Substitutions in a nanobody against RMI2

The target was RecQ-mediated genome instability protein 2 (RMI2).

Target sequence: MASDSPSAGSCRVRGPSPAVRIPTAPPLKLLAEQLRRCAVGGPGAWRLAREPAGRAPLELAVVWMQGRVLEAAEKGSWARLRDPSGVFTVQGLERVPQGKPCLAPGKYVMIMGVIQTCNPEPCLQAVKMTDLSENPIHESMWELEVEDLHRNIP

Starting nanobody, numbered sequentially along the chain: QVQLQESGGGLVQPGGSLRLSCTASESISGLVAVGWYRQISGKERELVARIFMNGEGGDYSDSVKGRFTITRDNTKNTVYLQMNSLKRGDTAVYYCNALSIKNDRYSEIWGQGTQVTVSS

Backbone model:
Amino acid sequence: MASDSPSAGSCRVRGPSPAVRIPTAPPLKLLAEQLRRCAVGGPGAWRLAREPAGRAPLELAVVWMQGRVLEAAEKGSWARLRDPSGVFTVQGLERVPQGKPCLAPGKYVMIMGVIQTCNPEPCLQAVKMTDLSENPIHESMWELEVEDLHRNIP
Amino acid sequence: QVQLQESGGGLVQPGGSLRLSCTASESISGLVAVGWYRQISGKERELVARIFMNGEGGDYSDSVKGRFTITRDNTKNTVYLQMNSLKRGDTAVYYCNALSIKNDRYSEIWGQGTQVTVSS
């Protein structure tokens, strides 16, 4: 009856939740299309299926995304961004570093954001923003960076 | 380690009000978000209301908009959920949740939950 042997003291990192709910975790890189496909996951999280690859779904709460600004509210309360796969909205930019009114259509930015909704159009609450406009290589490499990351997640 | 303590749950009649409190063991002004989720019996936890510490206003589920208000008091490290016009469908265990981000890594913290029962 005793299933809790001493050898299990640190046998697993395990939390009471899926893998993405470990005590600390790096935000994953995502494309807009991937975020749009998420369904409600465990508490506080969203779930991205990986059925074509036969791999377990991912549980997501905070993500990195990049995109070109299509339009932005004058005070930076929101912006609509586009990556190679689709469009997403980011809110709360007026309160993050470099998210003040210098944000304009045509800028290319990286966002760390908390997922608010995934469909019909994904929406994030901004945590951090970085203006990547001065080096066009960021935009040209983003989709590959995301694909490479996901290929390496077991 | 941030810990969250909920209080204020109880039994109330339809149309009544309750105010939930979630007190953190550390300053909430350093957190990214604090919010309330609920678990209706037989269902998964769902977002009720959430505030972002660097934003304005609250993020509310459609089922509670206009009836619930989330607020904070940084000096007491407490987030409140004022629940008005309660309905039997609001019966659930309500959990406080906090999101912390440090060094580009995030973690979630959950309280133990407090029961709200709307019944005549």

All structures and changes in binding described here were computed predictions, not experimental observations.

Step 1. F52I replaced a CDR2 ring that rested against target Val114 and Gln125. The variant was predicted to bind much more weakly than the starting design. Ile52 kept Gln125 but lost Val114, and binder Leu99 lost target Val62 and Val114. The shorter, branched side chain probably covered this hydrophobic patch poorly.

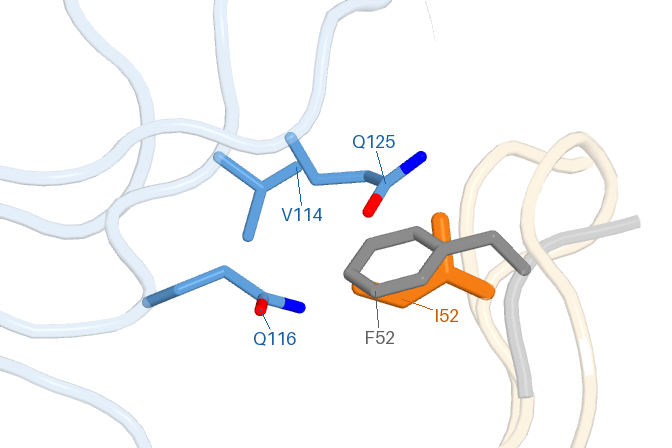
F52I beside target Val114, Gln116 and Gln125, with the old side chain gray, the new one orange and target residues blue. Each close-up shows one of several predicted models, with close polar atoms joined by dashes; only those that persist from model to model count as bonds in the text.

Step 2. Y106L changed a CDR3 tyrosine that lay against target Ala25, Pro26, Pro27, Ala61 and Val62 and shared a backbone hydrogen bond with Ala25. Predicted binding was far weaker. No reliable bound arrangement emerged, suggesting that leucine could not replace tyrosine along this proline-rich loop.

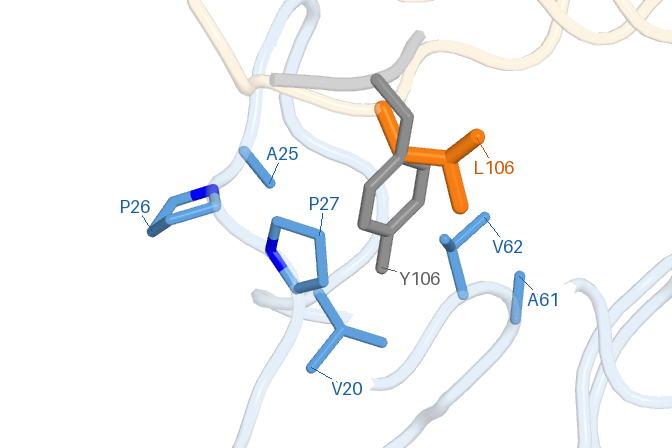
Y106L overlaid on the earlier pose, near target Ala25, Pro26, Pro27, Ala61 and Val62.

Step 3. F52N put a small amide in place of the ring touching target Val114 and Gln125. This design was predicted to bind more weakly. Asn52 kept Gln125 and hydrogen-bonded to target Gln116, but lost Val114. The polar contact may have partly offset the missing ring, which would explain a smaller penalty than with isoleucine.

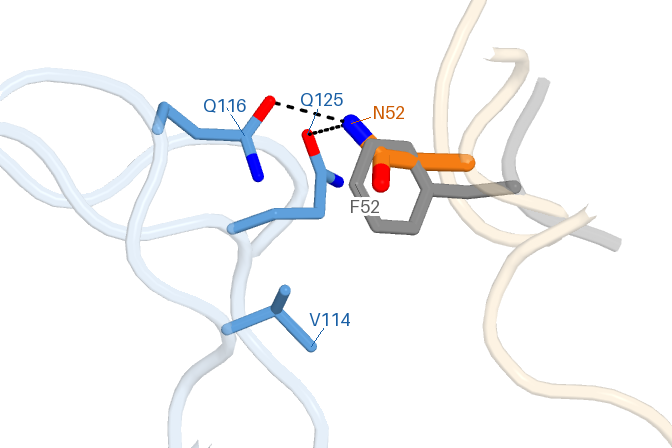
F52N with target Val114, Gln116 and Gln125.

Step 4. D104M removed a CDR3 aspartate that touched target Trp64 and Met112 and formed a salt bridge with Lys128. The model predicted much weaker binding and could not place the nanobody with confidence. Methionine could not pair with the lysine, and its greater length may have fitted badly. The starting design remained the running best.

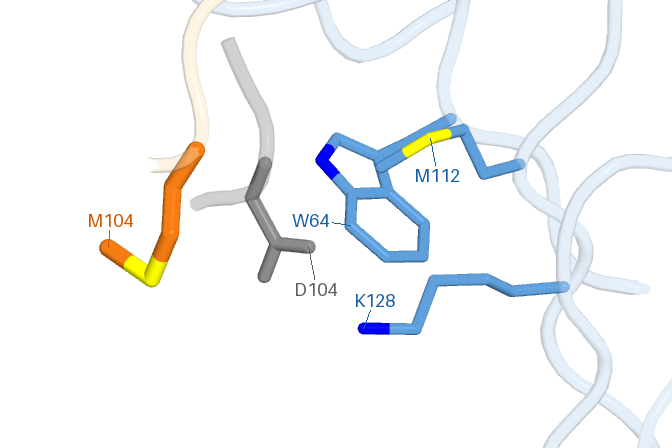
D104M overlaid on the earlier pose, beside target Trp64, Met112 and Lys128.

Step 5. A33R/G55Q enlarged two small residues: Ala33 in CDR1 had no persistent target contact, and Gly55 in CDR2 only grazed target Arg95. The pair was predicted to bind more tightly and became the running best. Arg33 brushed target Gly44 and Val114, while Gln55 lay against and hydrogen-bonded to Gln125. Binder Asn54 also gained hydrogen bonds to target Gln125 and the Ala126 backbone. This polar network plausibly helped, although neither substitution was tested alone.

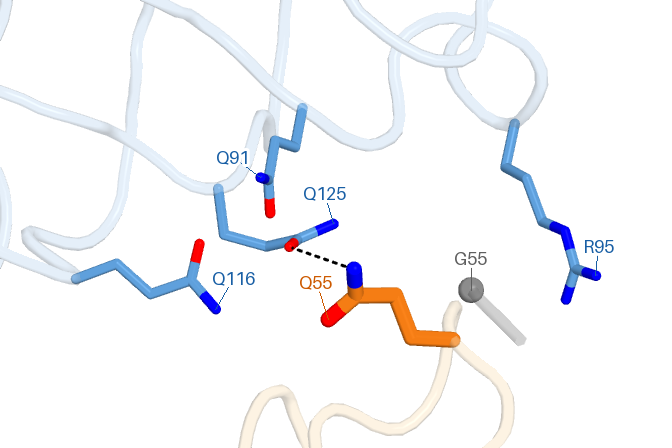
G55Q with target Gln91, Arg95, Gln116 and Gln125.

Step 6. N54W replaced a CDR2 asparagine that contacted target Arg95 and hydrogen-bonded to it, to Gln125 and to the Ala126 backbone. Binding was predicted to be weaker than for the running best. Trp54 kept the backbone-mediated bond to Arg95 and reached target Val127, but lost the other hydrogen bonds, and binder Gln55 no longer packed against Gln125. The added bulk apparently did not repay the loss of the amide.

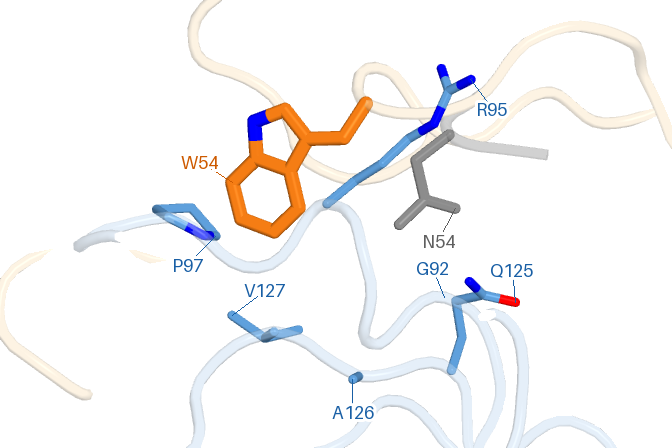
N54W among target Arg95, Gln125, Ala126 and Val127.

Step 7. L99A/I109V shortened two hydrophobic CDR3 residues, Leu99 on target Val62 and Val114, and Ile109 on target Ile22. The result was predicted to bind far more weakly. With no dependable pose, lost nonpolar packing was only a likely explanation, and the effect could not be assigned to either position.

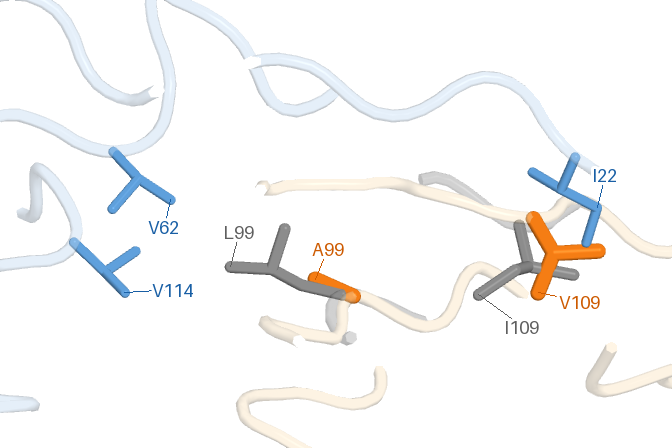
L99A/I109V overlaid on the earlier pose, with target Ile22, Val62 and Val114.

Step 8. Y106R/S107E introduced charges where Tyr106 covered the target's Ala25–Pro27 stretch, Ala61 and Val62, and where Ser107 touched Thr24. Much weaker binding was predicted. The bound arrangement was uncertain. Charged side chains probably suited this largely nonpolar surface poorly, though their separate effects were unknown.

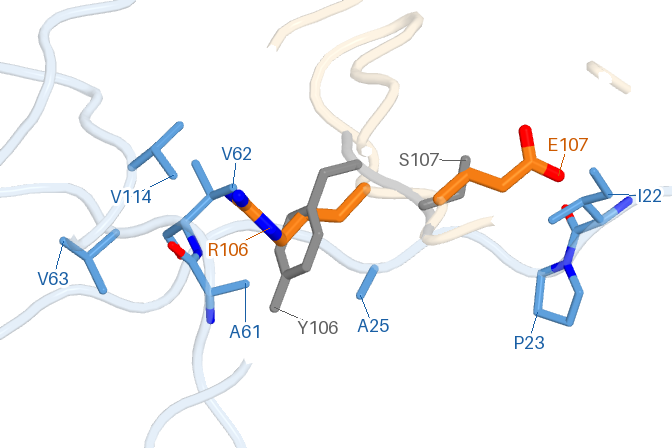
Y106R/S107E overlaid on the earlier pose, near target Ile22, Pro23, Ala25, Ala61 and Val62.

Step 9. V32L lengthened a CDR1 side chain that only just reached target Val114 and Val127. The variant was predicted to bind more tightly and became the running best. Leu32 sat against both valines, binder Arg33 hydrogen-bonded to the target's Gly44 backbone, and binder Leu99 reached target Ala61. Better filling of the hydrophobic patch seemed to outweigh the contacts lost by binder Ile101 and Asn54.

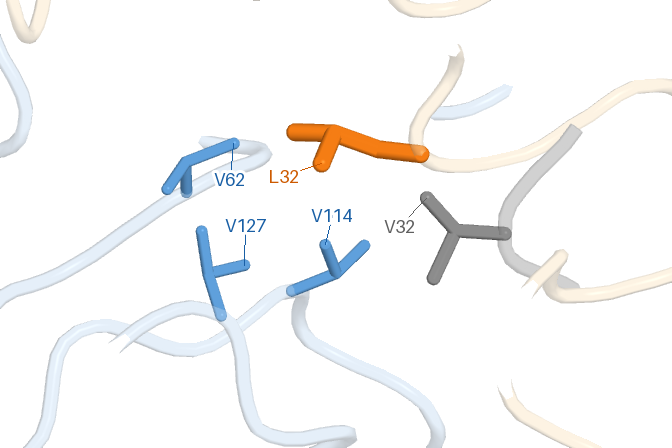
V32L with target Val62, Val114 and Val127.

Step 10. D104S exchanged the aspartate that touched target Met112 and paired with Lys128 for a small, neutral residue. Predicted binding weakened. Ser104 lost both contacts and merely skimmed target Pro26 and Pro27. Together with the methionine result, this suggested that the negative charge facing Lys128 mattered.

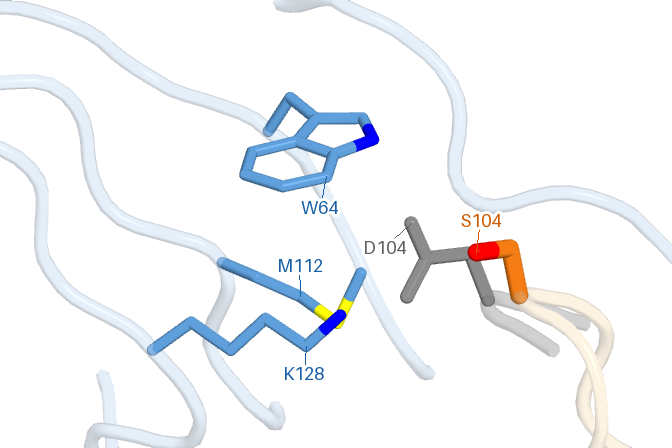
D104S with target Trp64, Met112 and Lys128.

Step 11. L32V/E108R returned Leu32, which lay on target Val114 and Val127, to valine, and reversed the charge of CDR3 Glu108, which lightly touched target Ile22, Pro43 and Gly44. The combination was predicted to bind more weakly. Arg108 gained a salt bridge with target Glu59 and a hydrogen bond to the Pro43 backbone, but Val32 drew back from both valines, and binder Glu56 lost its salt bridge with target Arg95. Given step 9, the reversion probably contributed; arginine's own effect remained unresolved.

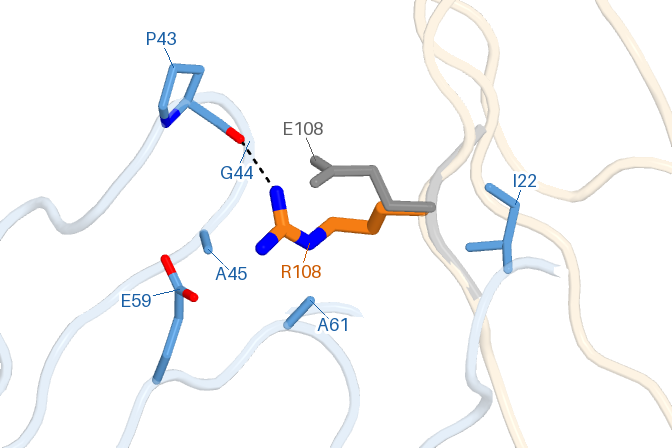
E108R with target Pro43, Gly44, Ala45, Glu59 and Ala61.

Step 12. F52Y/N54I altered Phe52, now against target Val114, Gln116 and Gln125, and Asn54, which touched Arg95 and hydrogen-bonded to the Ala126 backbone. The prediction was for weaker binding. Tyr52 kept the ring's contacts, while Ile54 stayed by Arg95 but lost the Ala126 bond. Tryptophan had lost that bond too, making position 54 the likelier cause, although the added hydroxyl at 52 could not be excluded.

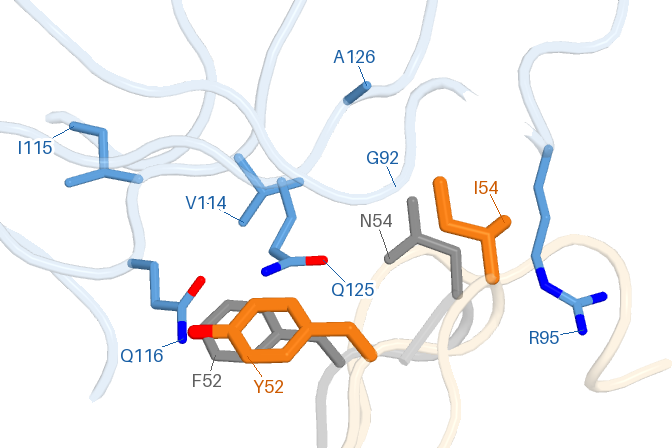
F52Y/N54I with target Arg95, Val114, Gln116, Gln125 and Ala126.

Step 13. Y106F removed the hydroxyl from Tyr106, which lay along target Ala25–Pro27, Ala61 and Val62 and now hydrogen-bonded to the backbones of both alanines. This variant was predicted to bind much more weakly. Phe106 kept the other contacts but lost Ala61 entirely, and the nanobody shifted on the target. The hydroxyl probably anchored the ring, consistent with the poor predictions for every replacement of this tyrosine.

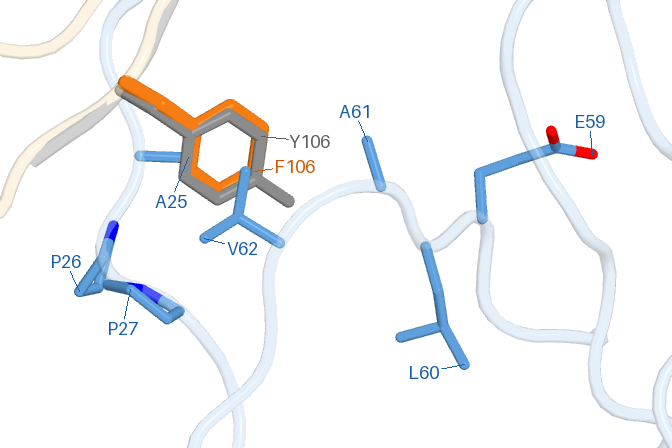
Y106F with target Ala25, Pro26, Pro27, Ala61 and Val62.

Step 14. E108F placed an aromatic ring where glutamate had made only glancing contact with target Ile22, Pro43 and Gly44. Tighter binding was predicted, and the variant became the running best. Phe108 settled against target Gly44, Ala45 and Ala61. These small residues likely offered an accessible, mostly nonpolar surface that suited a flat ring better than a carboxylate.

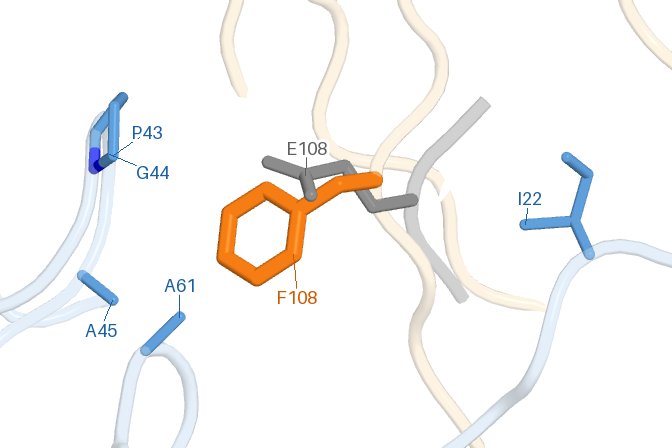
E108F with target Ile22, Pro43, Gly44, Ala45 and Ala61.

Step 15. R105M replaced a CDR3 arginine that touched target Thr24 and Ala25 and hydrogen-bonded to the side chain and backbone of Thr24. Predicted binding was essentially unchanged, so the running best kept Arg105. Met105 lost the hydrogen bonds but lay along target Thr24, Ala25 and Pro26, and this packing may have compensated.

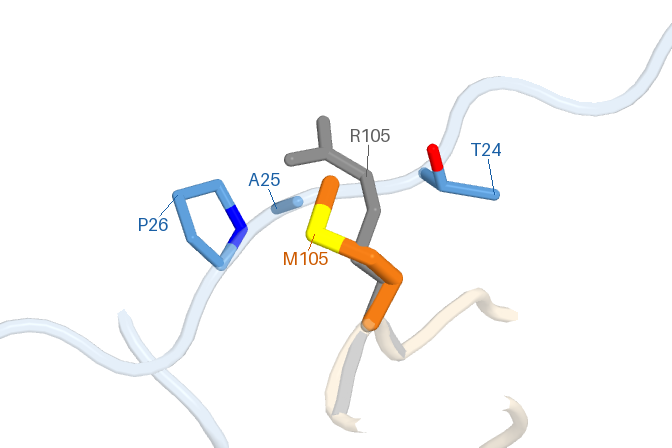
R105M with target Thr24, Ala25 and Pro26.

The best design overall came from step 14 and carried V32L/A33R/G55Q/E108F. It had a confidently modelled interface and was predicted to bind much more tightly than the starting nanobody.

Final sequence: QVQLQESGGGLVQPGGSLRLSCTASESISGLLRVGWYRQISGKERELVARIFMNQEGGDYSDSVKGRFTITRDNTKNTVYLQMNSLKRGDTAVYYCNALSIKNDRYSFIWGQGTQVTVSS

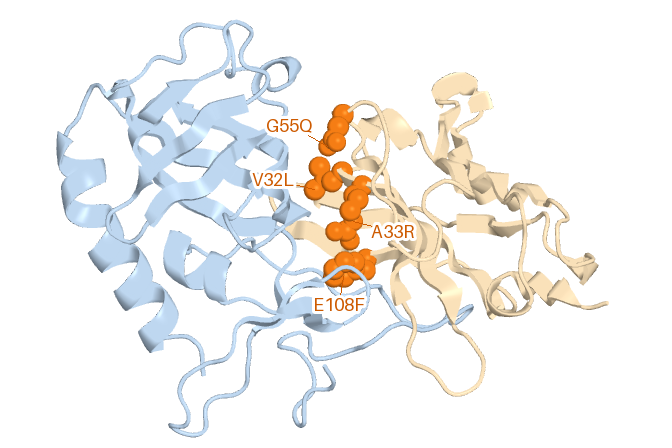
The final complex, with the target pale blue, the binder pale orange and side chains that differ from the start shown as orange spheres.

The predictions favored generous nonpolar coverage of this target: binder Leu32 on target Val114 and Val127, Phe52 on Val114, and Phe108 on Gly44, Ala45 and Ala61. They also favored retaining binder Leu99 and Ile109, which were tested only together. The most exacting position appeared to be binder Tyr106, with its ring along the target's proline-rich loop and its hydroxyl available to the Ala61 backbone.

Among polar contacts, the predictions favored binder Asp104 opposite target Lys128, Asn54 beside the Ala126 backbone, and the Arg33/Gln55 pair reaching Gly44 and Gln125. Binder position 105 accepted either arginine or methionine. They argued against replacing Tyr106, even with phenylalanine, removing the ring at 52 or the charge at 104, putting hydrophobic bulk at 54, and shortening the side chains that covered the target's valines.